Mutating a minibinder against alpha-ribazole-5'-phosphate phosphatase

The target was alpha-ribazole-5'-phosphate phosphatase from Actinomycetota, possibly a single domain of it: MTEPVRLLLARHGRTEWHRDNRYVSRTDIGIDETGREQAQTLAQRAKEESPSLVLSSPLKRALLTAGPAAEACGLQPETDDRLRELDFGGWEGKTFGEIRAQDPERAERFLHSAEHGFPGGEPLEDGAGRILAVFEDLRRSHAGRTVLVVAHNTLLRLGLCAVLGVPLGEYRRRLPRVVNGAVSEVRFGEGGGALYSLNDPGQAKRTQREGKAQ

The starting design was a 65-residue minibinder: MAELIEEKTIKTKDYTIRIEIFKGEKKTYLDISISENGSEASDMRAISIILNKNGEVETISFHFL

The predicted pose of the binder on its target:
């Protein structure tokens, strides 16, 4: 029986604000100044955790986040296409308000459950399947080691739902956020995965918060 | 289809609050959303209020988008 792989899951840094709160998947935008600060915070965390691999989505916002972390560890980031954000299909580039105007009942159903996915987009099961396949490959190749995985909000939440046995359509209600700059830890072994922490901001960030006056 | 009949955006240093009212054939949708500036739509928190054709509150719900 092999030791589980220790997966440190991080969402890419905040993106450029000119997107105006739009659904972004295939559109290859970078990160903003806050996102660059989050990448540096992740780099400090990565140095403390000493991962043997930094694995990233190939999308620019993820690579810009992963690069500083890999460099801090003397590594080069590797990419895996299976770590891309879900394809949002016809919702790519739209605000929720635009979606509401175009199909108010579809928008309302999505607010209550994502089980029917994104119109013309990637089924939730396909997204969960591809990130679990990455975890399984890492279980075999990095048993007993630590891997930093940099990916996207929806994909990571679906991966966590799959690990925890949460119905995929409930990902928004049960796991409403994966916070930029924070790390969630999964230990993934032959028997499946276990969530050890969710949205951990790291020691430096916790110390900063604790140092502020009440 | 629903028509956007009213909108208001309040931007603070760190947050954008958006209020939108949509008039459909049988219902009116009032969406109030809050996001950190520069976030994606999938990060927004929302309050949705649905009014029936008589203007009465049918549903109030809280969501993450």
């Amino acid at each position: 029986m092999t030791e589980p792989v220790r997966l440190l899951l991080a969402r890419h840094g905040r993106t450029e604000w000119h997107r105006d709160n739009r659904y972004v998947s295939r559109t290859d935008i970078g990160i903003d100044e806050t996102g660059r600060e989050q990448a540096q915070t992740l780099a400090q965390r990565a140095k403390e955790e000493s991962p043997s691999l930094v694995l990233s989505s190939p999308l620019k916002r993820a690579l810009l986040t992963a690069g500083p972390a890999a460099e801090a560890c003397g590594l080069q980031p590797e990419t895996d296409d299976r770590l891309r954000e879900l394809d949002f299909g016809g919702w790519e580039g739209k605000t929720f308000g635009e979606i509401r105007a175009q199909d108010p009942e579809r928008a309302e159903r999505f607010l209550h459950s994502a089980e029917h996915g994104f119109p013309g987009g990637e089924p939730l099961e396909d997204g969960a399947g591809r990130i679990l396949a990455v975890f399984e490959d890492l279980r075999r190749s990095h048993a007993g080691r630590t891997v930093l995985v940099v990916a996207h909000n929806t994909l990571l939440r679906l991966g966590l739902c799959a690990v925890l046995g949460v119905p995929l359509g409930e990902y928004r209600r049960r796991l409403p956020r994966v916070v930029n700059g924070a790390v969630s830890e999964v230990r993934f072994g032959e028997g499946g995965g276990a969530l050890y922490s969710l949205n951990d901001p790291g020691q430096a960030k916790r110390t900063q918060r604790e140092g502020k006056a009440q | 289809m629903a028509e956007l009949i009213e909108e208001k955006t309040i931007k603070t240093k760190d947050y954008t609050i958006r209020i939108e009212i949509f008039k459909g054939e049988k219902k009116t949708y009032l969406d109030i959303s809050i996001s950190e500036n520069g976030s994606e739509a999938s990060d927004m928190r929302a309050i949705s209020i649905i009014l029936n054709k008589n203007g009465e509150v049918e549903t109030i719900s809280f969501h993450f988008l």

Let's begin with the site. A binder loop lay in a polar, arginine-rich region around the target's Arg11, Asn21, Tyr23 and Asn153. The binder's strands covered a helical surface bearing Phe96, Arg100 and Leu111, and its last strand reached target Arg172 and Pro176. Every structure and binding outcome here was predicted by computation, not measured.

1. The first candidate carried E40Y, and predicted binding was reduced. In the binder loop, Glu40 had formed salt bridges with target Arg11 and Arg61. Tyrosine hydrogen-bonded to Arg11 and His18 instead, while neighbouring binder residues lost bonds to target Arg14 and Asn21. The bulky, neutral ring probably disturbed the loop's fit.

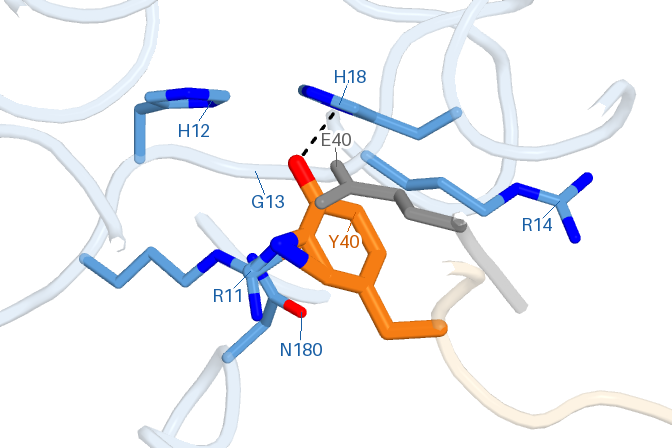
E40Y near target Arg11, Arg14 and His18, with the old binder laid onto the new pose (old side chain gray, new one orange, target residues blue). Here and below, any dashes link polar atoms that lie close in one sampled model; the discussion ignores those that don't recur across predictions.

2. With A2N/F22Y, predicted binding was sharply reduced. Near the binder's amino terminus, Ala2 had shared a backbone hydrogen bond with target Ala101 and rested against Pro104; asparagine hardly reached either. On the second strand, Tyr22 bonded to the backbone of target Gly97 but gave up phenylalanine's packing against Arg100. Either mutation could have been responsible.

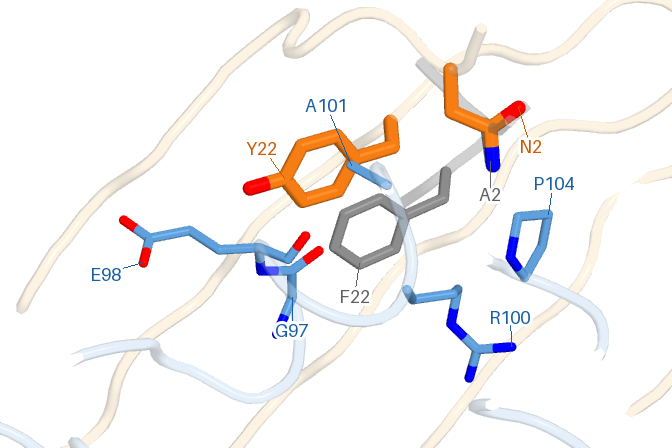
A2N/F22Y beside target Gly97, Arg100, Ala101 and Pro104.

3. D31I, on its own, greatly reduced predicted binding. Asp31, on the binder's third strand, had formed a salt bridge with target Arg100. Isoleucine lay against that arginine and Phe96, but nonpolar contact apparently could not replace a partner for the positive charge.

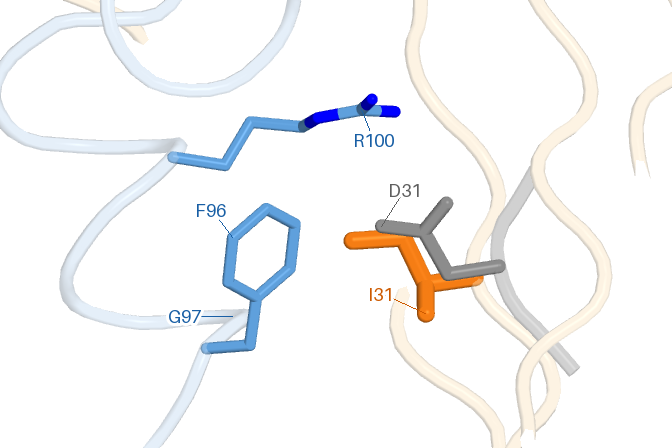
D31I with target Phe96, Gly97 and Arg100.

4. Next came Y29S/F64Y, whose predicted binding was much reduced. Binder Tyr29 had covered target Arg100 and Pro104, whereas the small serine kept no lasting contact, and binder Ala2 lost its backbone bond too. Tyr64, on the last strand, preserved phenylalanine's contacts and added packing against target Arg172. That made the missing ring at position 29 the likelier cause, though it was not tested alone.

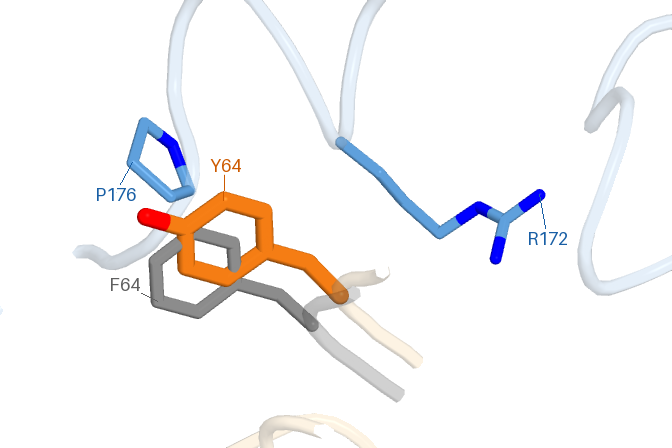
F64Y beside target Arg172 and Pro176.

5. Predicted binding was severely reduced by E36K/D43E. Binder Glu36 had only grazed the target, while Asp43 in the loop had paired with target Arg11 and bonded to Asn153. The candidate could not be placed reliably, so its contacts offered no explanation. A lysine near arginines and a longer acid in the loop were both plausible problems.

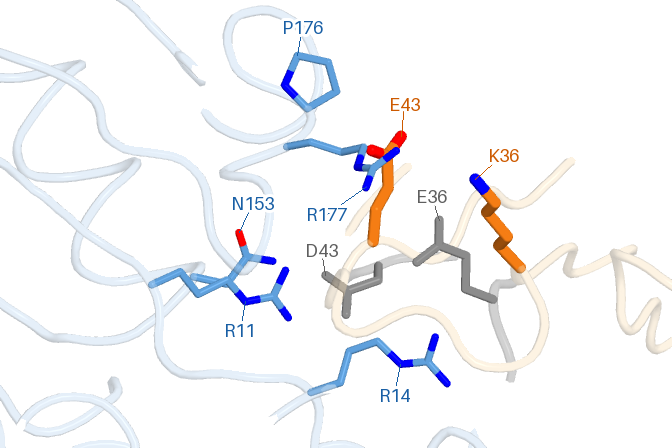
E36K/D43E laid onto the earlier design's pose, near target Arg11, Arg14, Asn153 and Arg177.

6. S42N improved predicted binding. The loop's Ser42 had scarcely reached target Tyr23, Asn153 and Arg157. Asparagine packed against Tyr23 and Asn153, hydrogen-bonded to Glu85 and Thr154, and made backbone bonds to Asn153 and Arg157. Its longer side chain, able to donate and accept hydrogen bonds, seemed to suit this polar region. This candidate replaced the start as the best design so far.

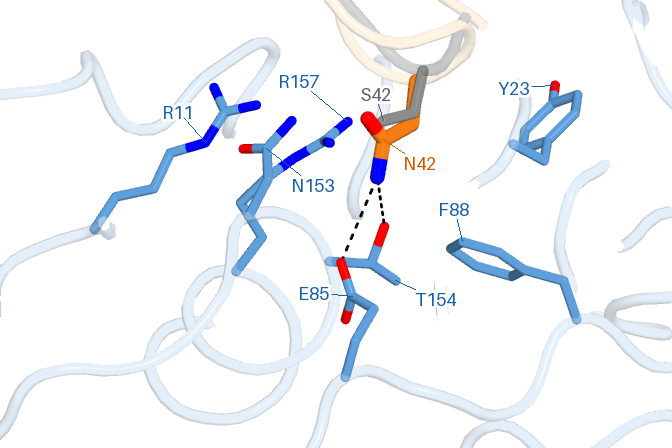
S42N among target Tyr23, Glu85, Asn153, Thr154 and Arg157.

7. Adding E40Y/F64Y to that design left predicted binding greatly reduced. Binder Glu40 had paired with target Arg11 and touched Val24; now the binder shifted, and Tyr40 merely brushed Lys205. Binder Tyr64 kept the backbone bond to target Arg172, but bonds to Asn21 and a salt bridge to Arg177 disappeared elsewhere.

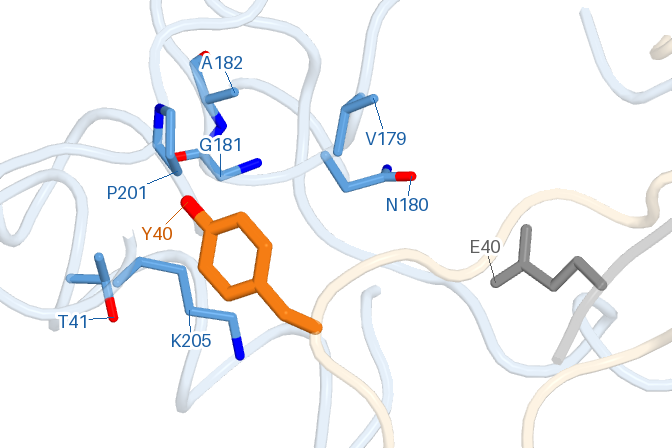
E40Y near target Asn180 and Lys205, with the old binder laid onto the new pose.

8. E40Y was then tried alone on the Asn42 design, and predicted binding was again sharply reduced. The binder moved, its tyrosine only skimmed target Glu37, and links to Arg11, Asn21 and Arg177 were lost. This mutation therefore did not need F64Y to produce a large drop.

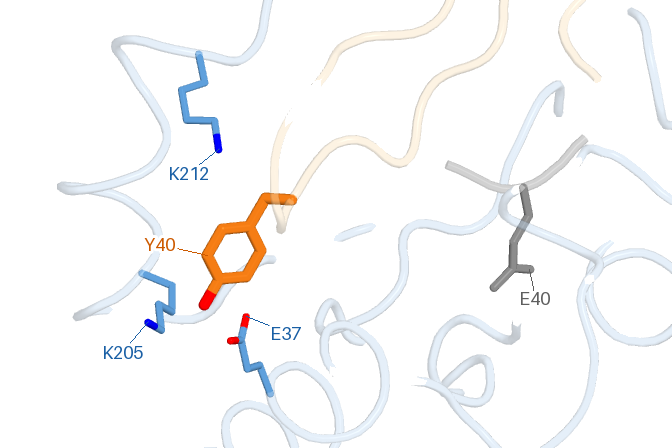
E40Y near target Glu37, Lys205 and Lys212, with the old binder laid onto the new pose.

9. With N37Q/S39D, predicted binding was essentially unchanged. Binder position 37 held target Arg14 through its backbone, which glutamine also did. Asp39 traded serine's side-chain bond to target Asn21 for a salt bridge with Arg177, while binder Glu40 lost its bridge to Arg11. Gains and losses may have cancelled, and neither mutation was kept.

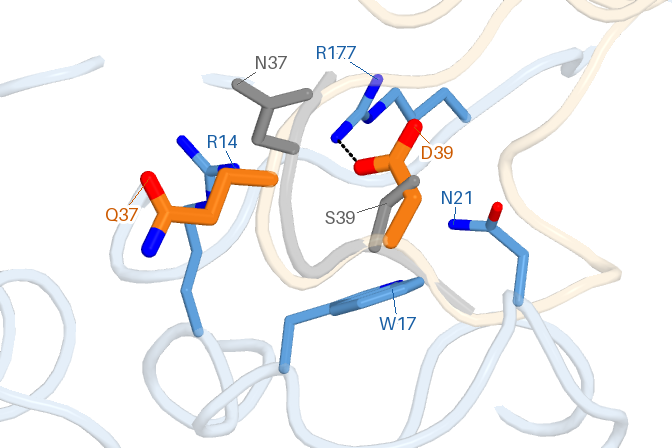
N37Q/S39D with target Arg14, Asn21 and Arg177.

10. A2G/A41S strongly reduced predicted binding. Both binder alanines had combined packing with backbone hydrogen bonds, Ala2 at target Ala101 and Pro104, and Ala41 at Arg22 and Tyr23. No trustworthy arrangement emerged for the candidate, so blaming glycine's flexibility or serine's polarity would be conjecture.

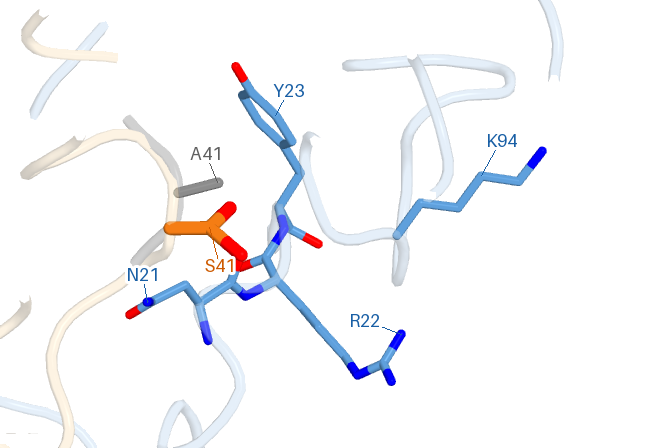
A41S beside target Asn21, Arg22 and Tyr23.

11. S48A left predicted binding about the same. Ser48, on the binder's fourth strand, had hydrogen-bonded to target Arg100 and Glu108, and alanine made almost no contact. Those bonds apparently contributed little, perhaps because water could replace them. The serine stayed.

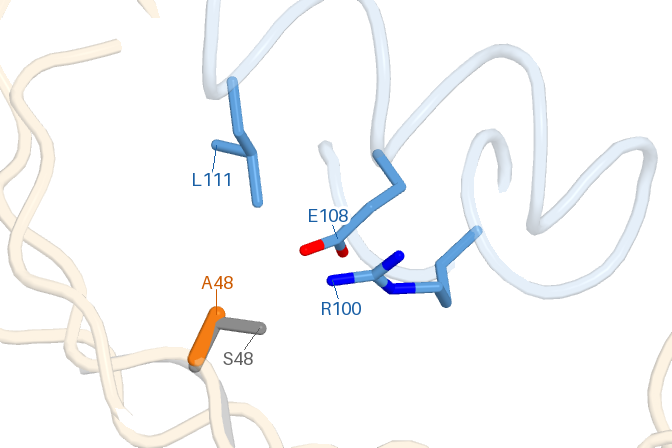
S48A with target Arg100, Glu108 and Leu111.

12. For S39Q/M44S, predicted binding was reduced. Both binder loop residues had held target Asn21, Ser39 by hydrogen bonding and Met44 by packing. Gln39 bonded to target Arg11 and Asn180 instead, and Ser44 hardly reached Asn21. Loosening the hold on that asparagine was a likely cause, though the mutations were not separated.

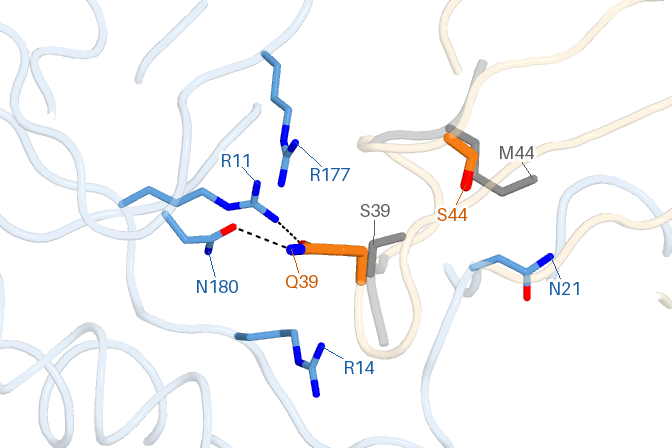
S39Q/M44S near target Arg11, Asn21 and Asn180.

13. With S35A/F64Y, predicted binding was improved. Ala35, on the binder's third strand, gave up serine's hydrogen bond to target Asn21, and Tyr64 met target Arg172 and Pro176 much as phenylalanine had. Binder Asn42 exchanged a bond to target Glu85 for one to Asn153. These contacts did not clearly explain the gain, and neither mutation could be credited alone. Both joined S42N in the best design so far.

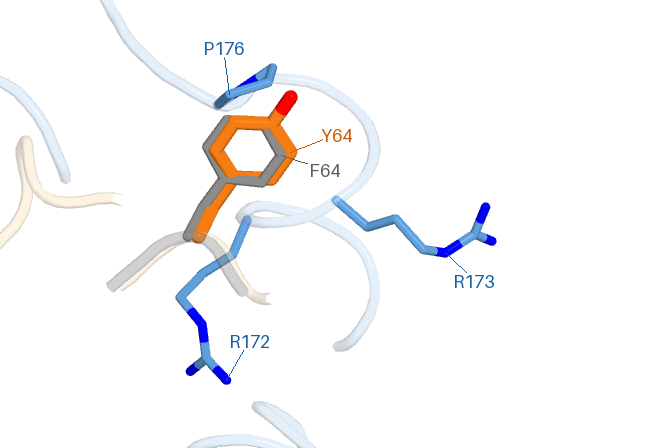
F64Y with target Arg172, Arg173 and Pro176.

14. The pair A46L/I50V improved predicted binding further. On the binder's fourth strand, Ala46 had made no stable contact, whereas leucine reached target Phe96 and Leu111. Val50 largely withdrew from target Glu108, and binder Leu65 lost its contact with Leu111. Covering the hydrophobic patch from position 46 was the most natural explanation, although no candidate isolated it. Both mutations were carried forward.

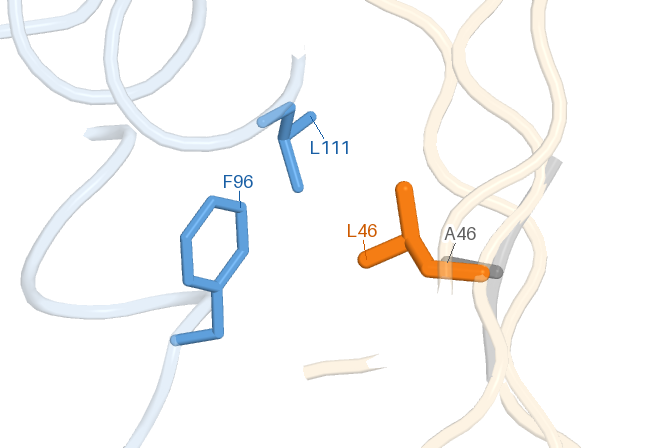
A46L beside target Phe96 and Leu111.

15. Predicted binding was greatly reduced with E40I/H63Y. Binder Ile40 touched target Val24 but could not form glutamate's salt bridge with Arg11. On the last strand, Tyr63 still lay against target Leu111, but lacked histidine's bond to that residue's backbone and its contact with His112. Either loss of polar pairing might have mattered.

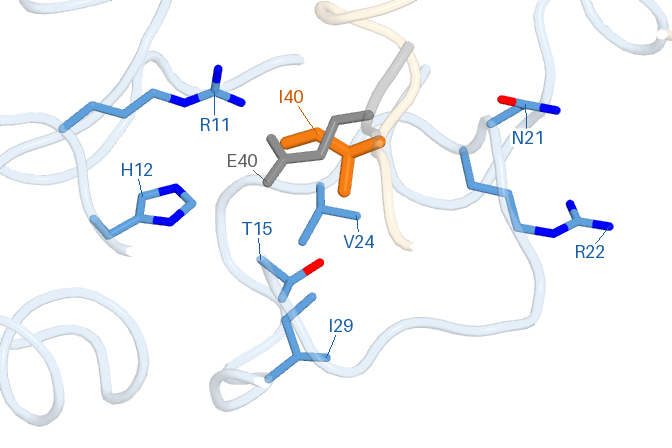
E40I near target Arg11, Asn21 and Val24.

16. E40H/L65W also reduced predicted binding by a wide margin. Binder His40 rested against target Arg11 and Arg14 without a salt bridge, and other links to Arg14, Asn21 and Arg177 vanished. At the binder's carboxyl terminus, Trp65 kept leucine's contact with target Phe96, adding packing against Tyr23 and a backbone bond to Arg157. Earlier candidates cast suspicion on position 40, but the tryptophan could not be cleared.

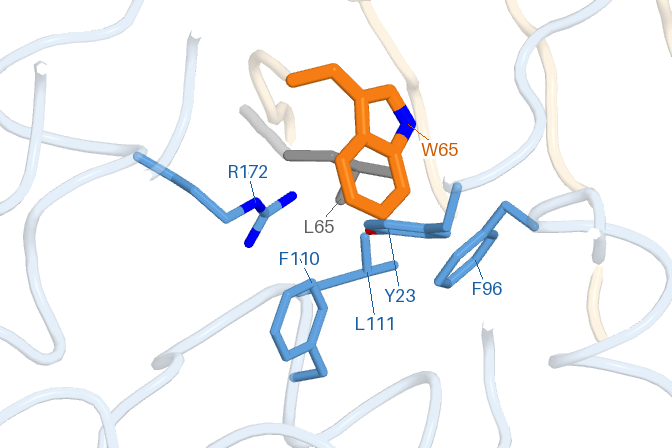
L65W among target Tyr23, Phe96 and Leu111.

The best design overall was candidate 14, carrying S35A/S42N/A46L/I50V/F64Y. Its predicted binding was greatly improved over the start, and its interface was modelled with confidence.

Its sequence was: MAELIEEKTIKTKDYTIRIEIFKGEKKTYLDISIAENGSEANDMRLISIVLNKNGEVETISFHYL

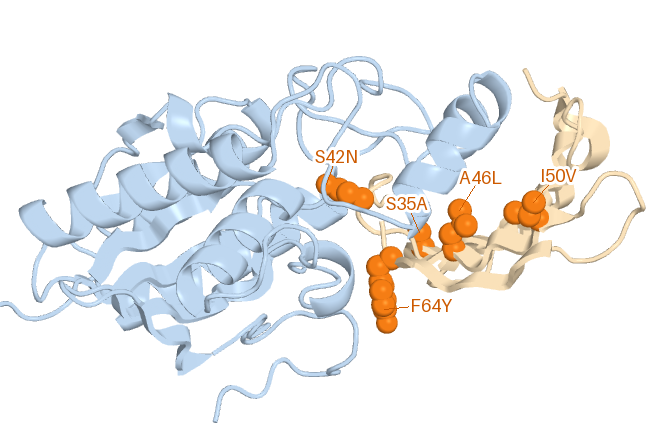
The whole final complex, with the target pale blue, the binder pale orange and side chains that differ from the start as orange spheres.

So what did this target want? In the polar region, the predictions favored an acidic binder loop rich in hydrogen bonds. Asn42, reaching target Asn153 and Thr154, was the only gain traced to a single mutation. Binder Glu40 and Asp43 faced target Arg11, Ser39 and Met44 held Asn21, and a small Ala41 fitted against Arg22. Every candidate replacing Glu40 fared worse, yet candidate 9 lost its salt bridge without evident cost, so shape and overall charge may have mattered as well as that pairing.

Across the helical surface, the predictions favored binder Asp31 opposite target Arg100, flanked by aromatic Phe22 and Tyr29, with Ala2 nearby. They also favored designs with hydrophobic Leu46 over target Phe96 and Leu111, His63 bonding to the Leu111 backbone, and an aromatic residue 64 against Pro176, although these positions, like 2, 22 and 29, changed only in pairs. The hydroxyl of binder Ser48 appeared dispensable. The changes to avoid, by these predictions, were bulky neutral residues at position 40, a nonpolar replacement for Asp31, and probably the loss of the ring at position 29.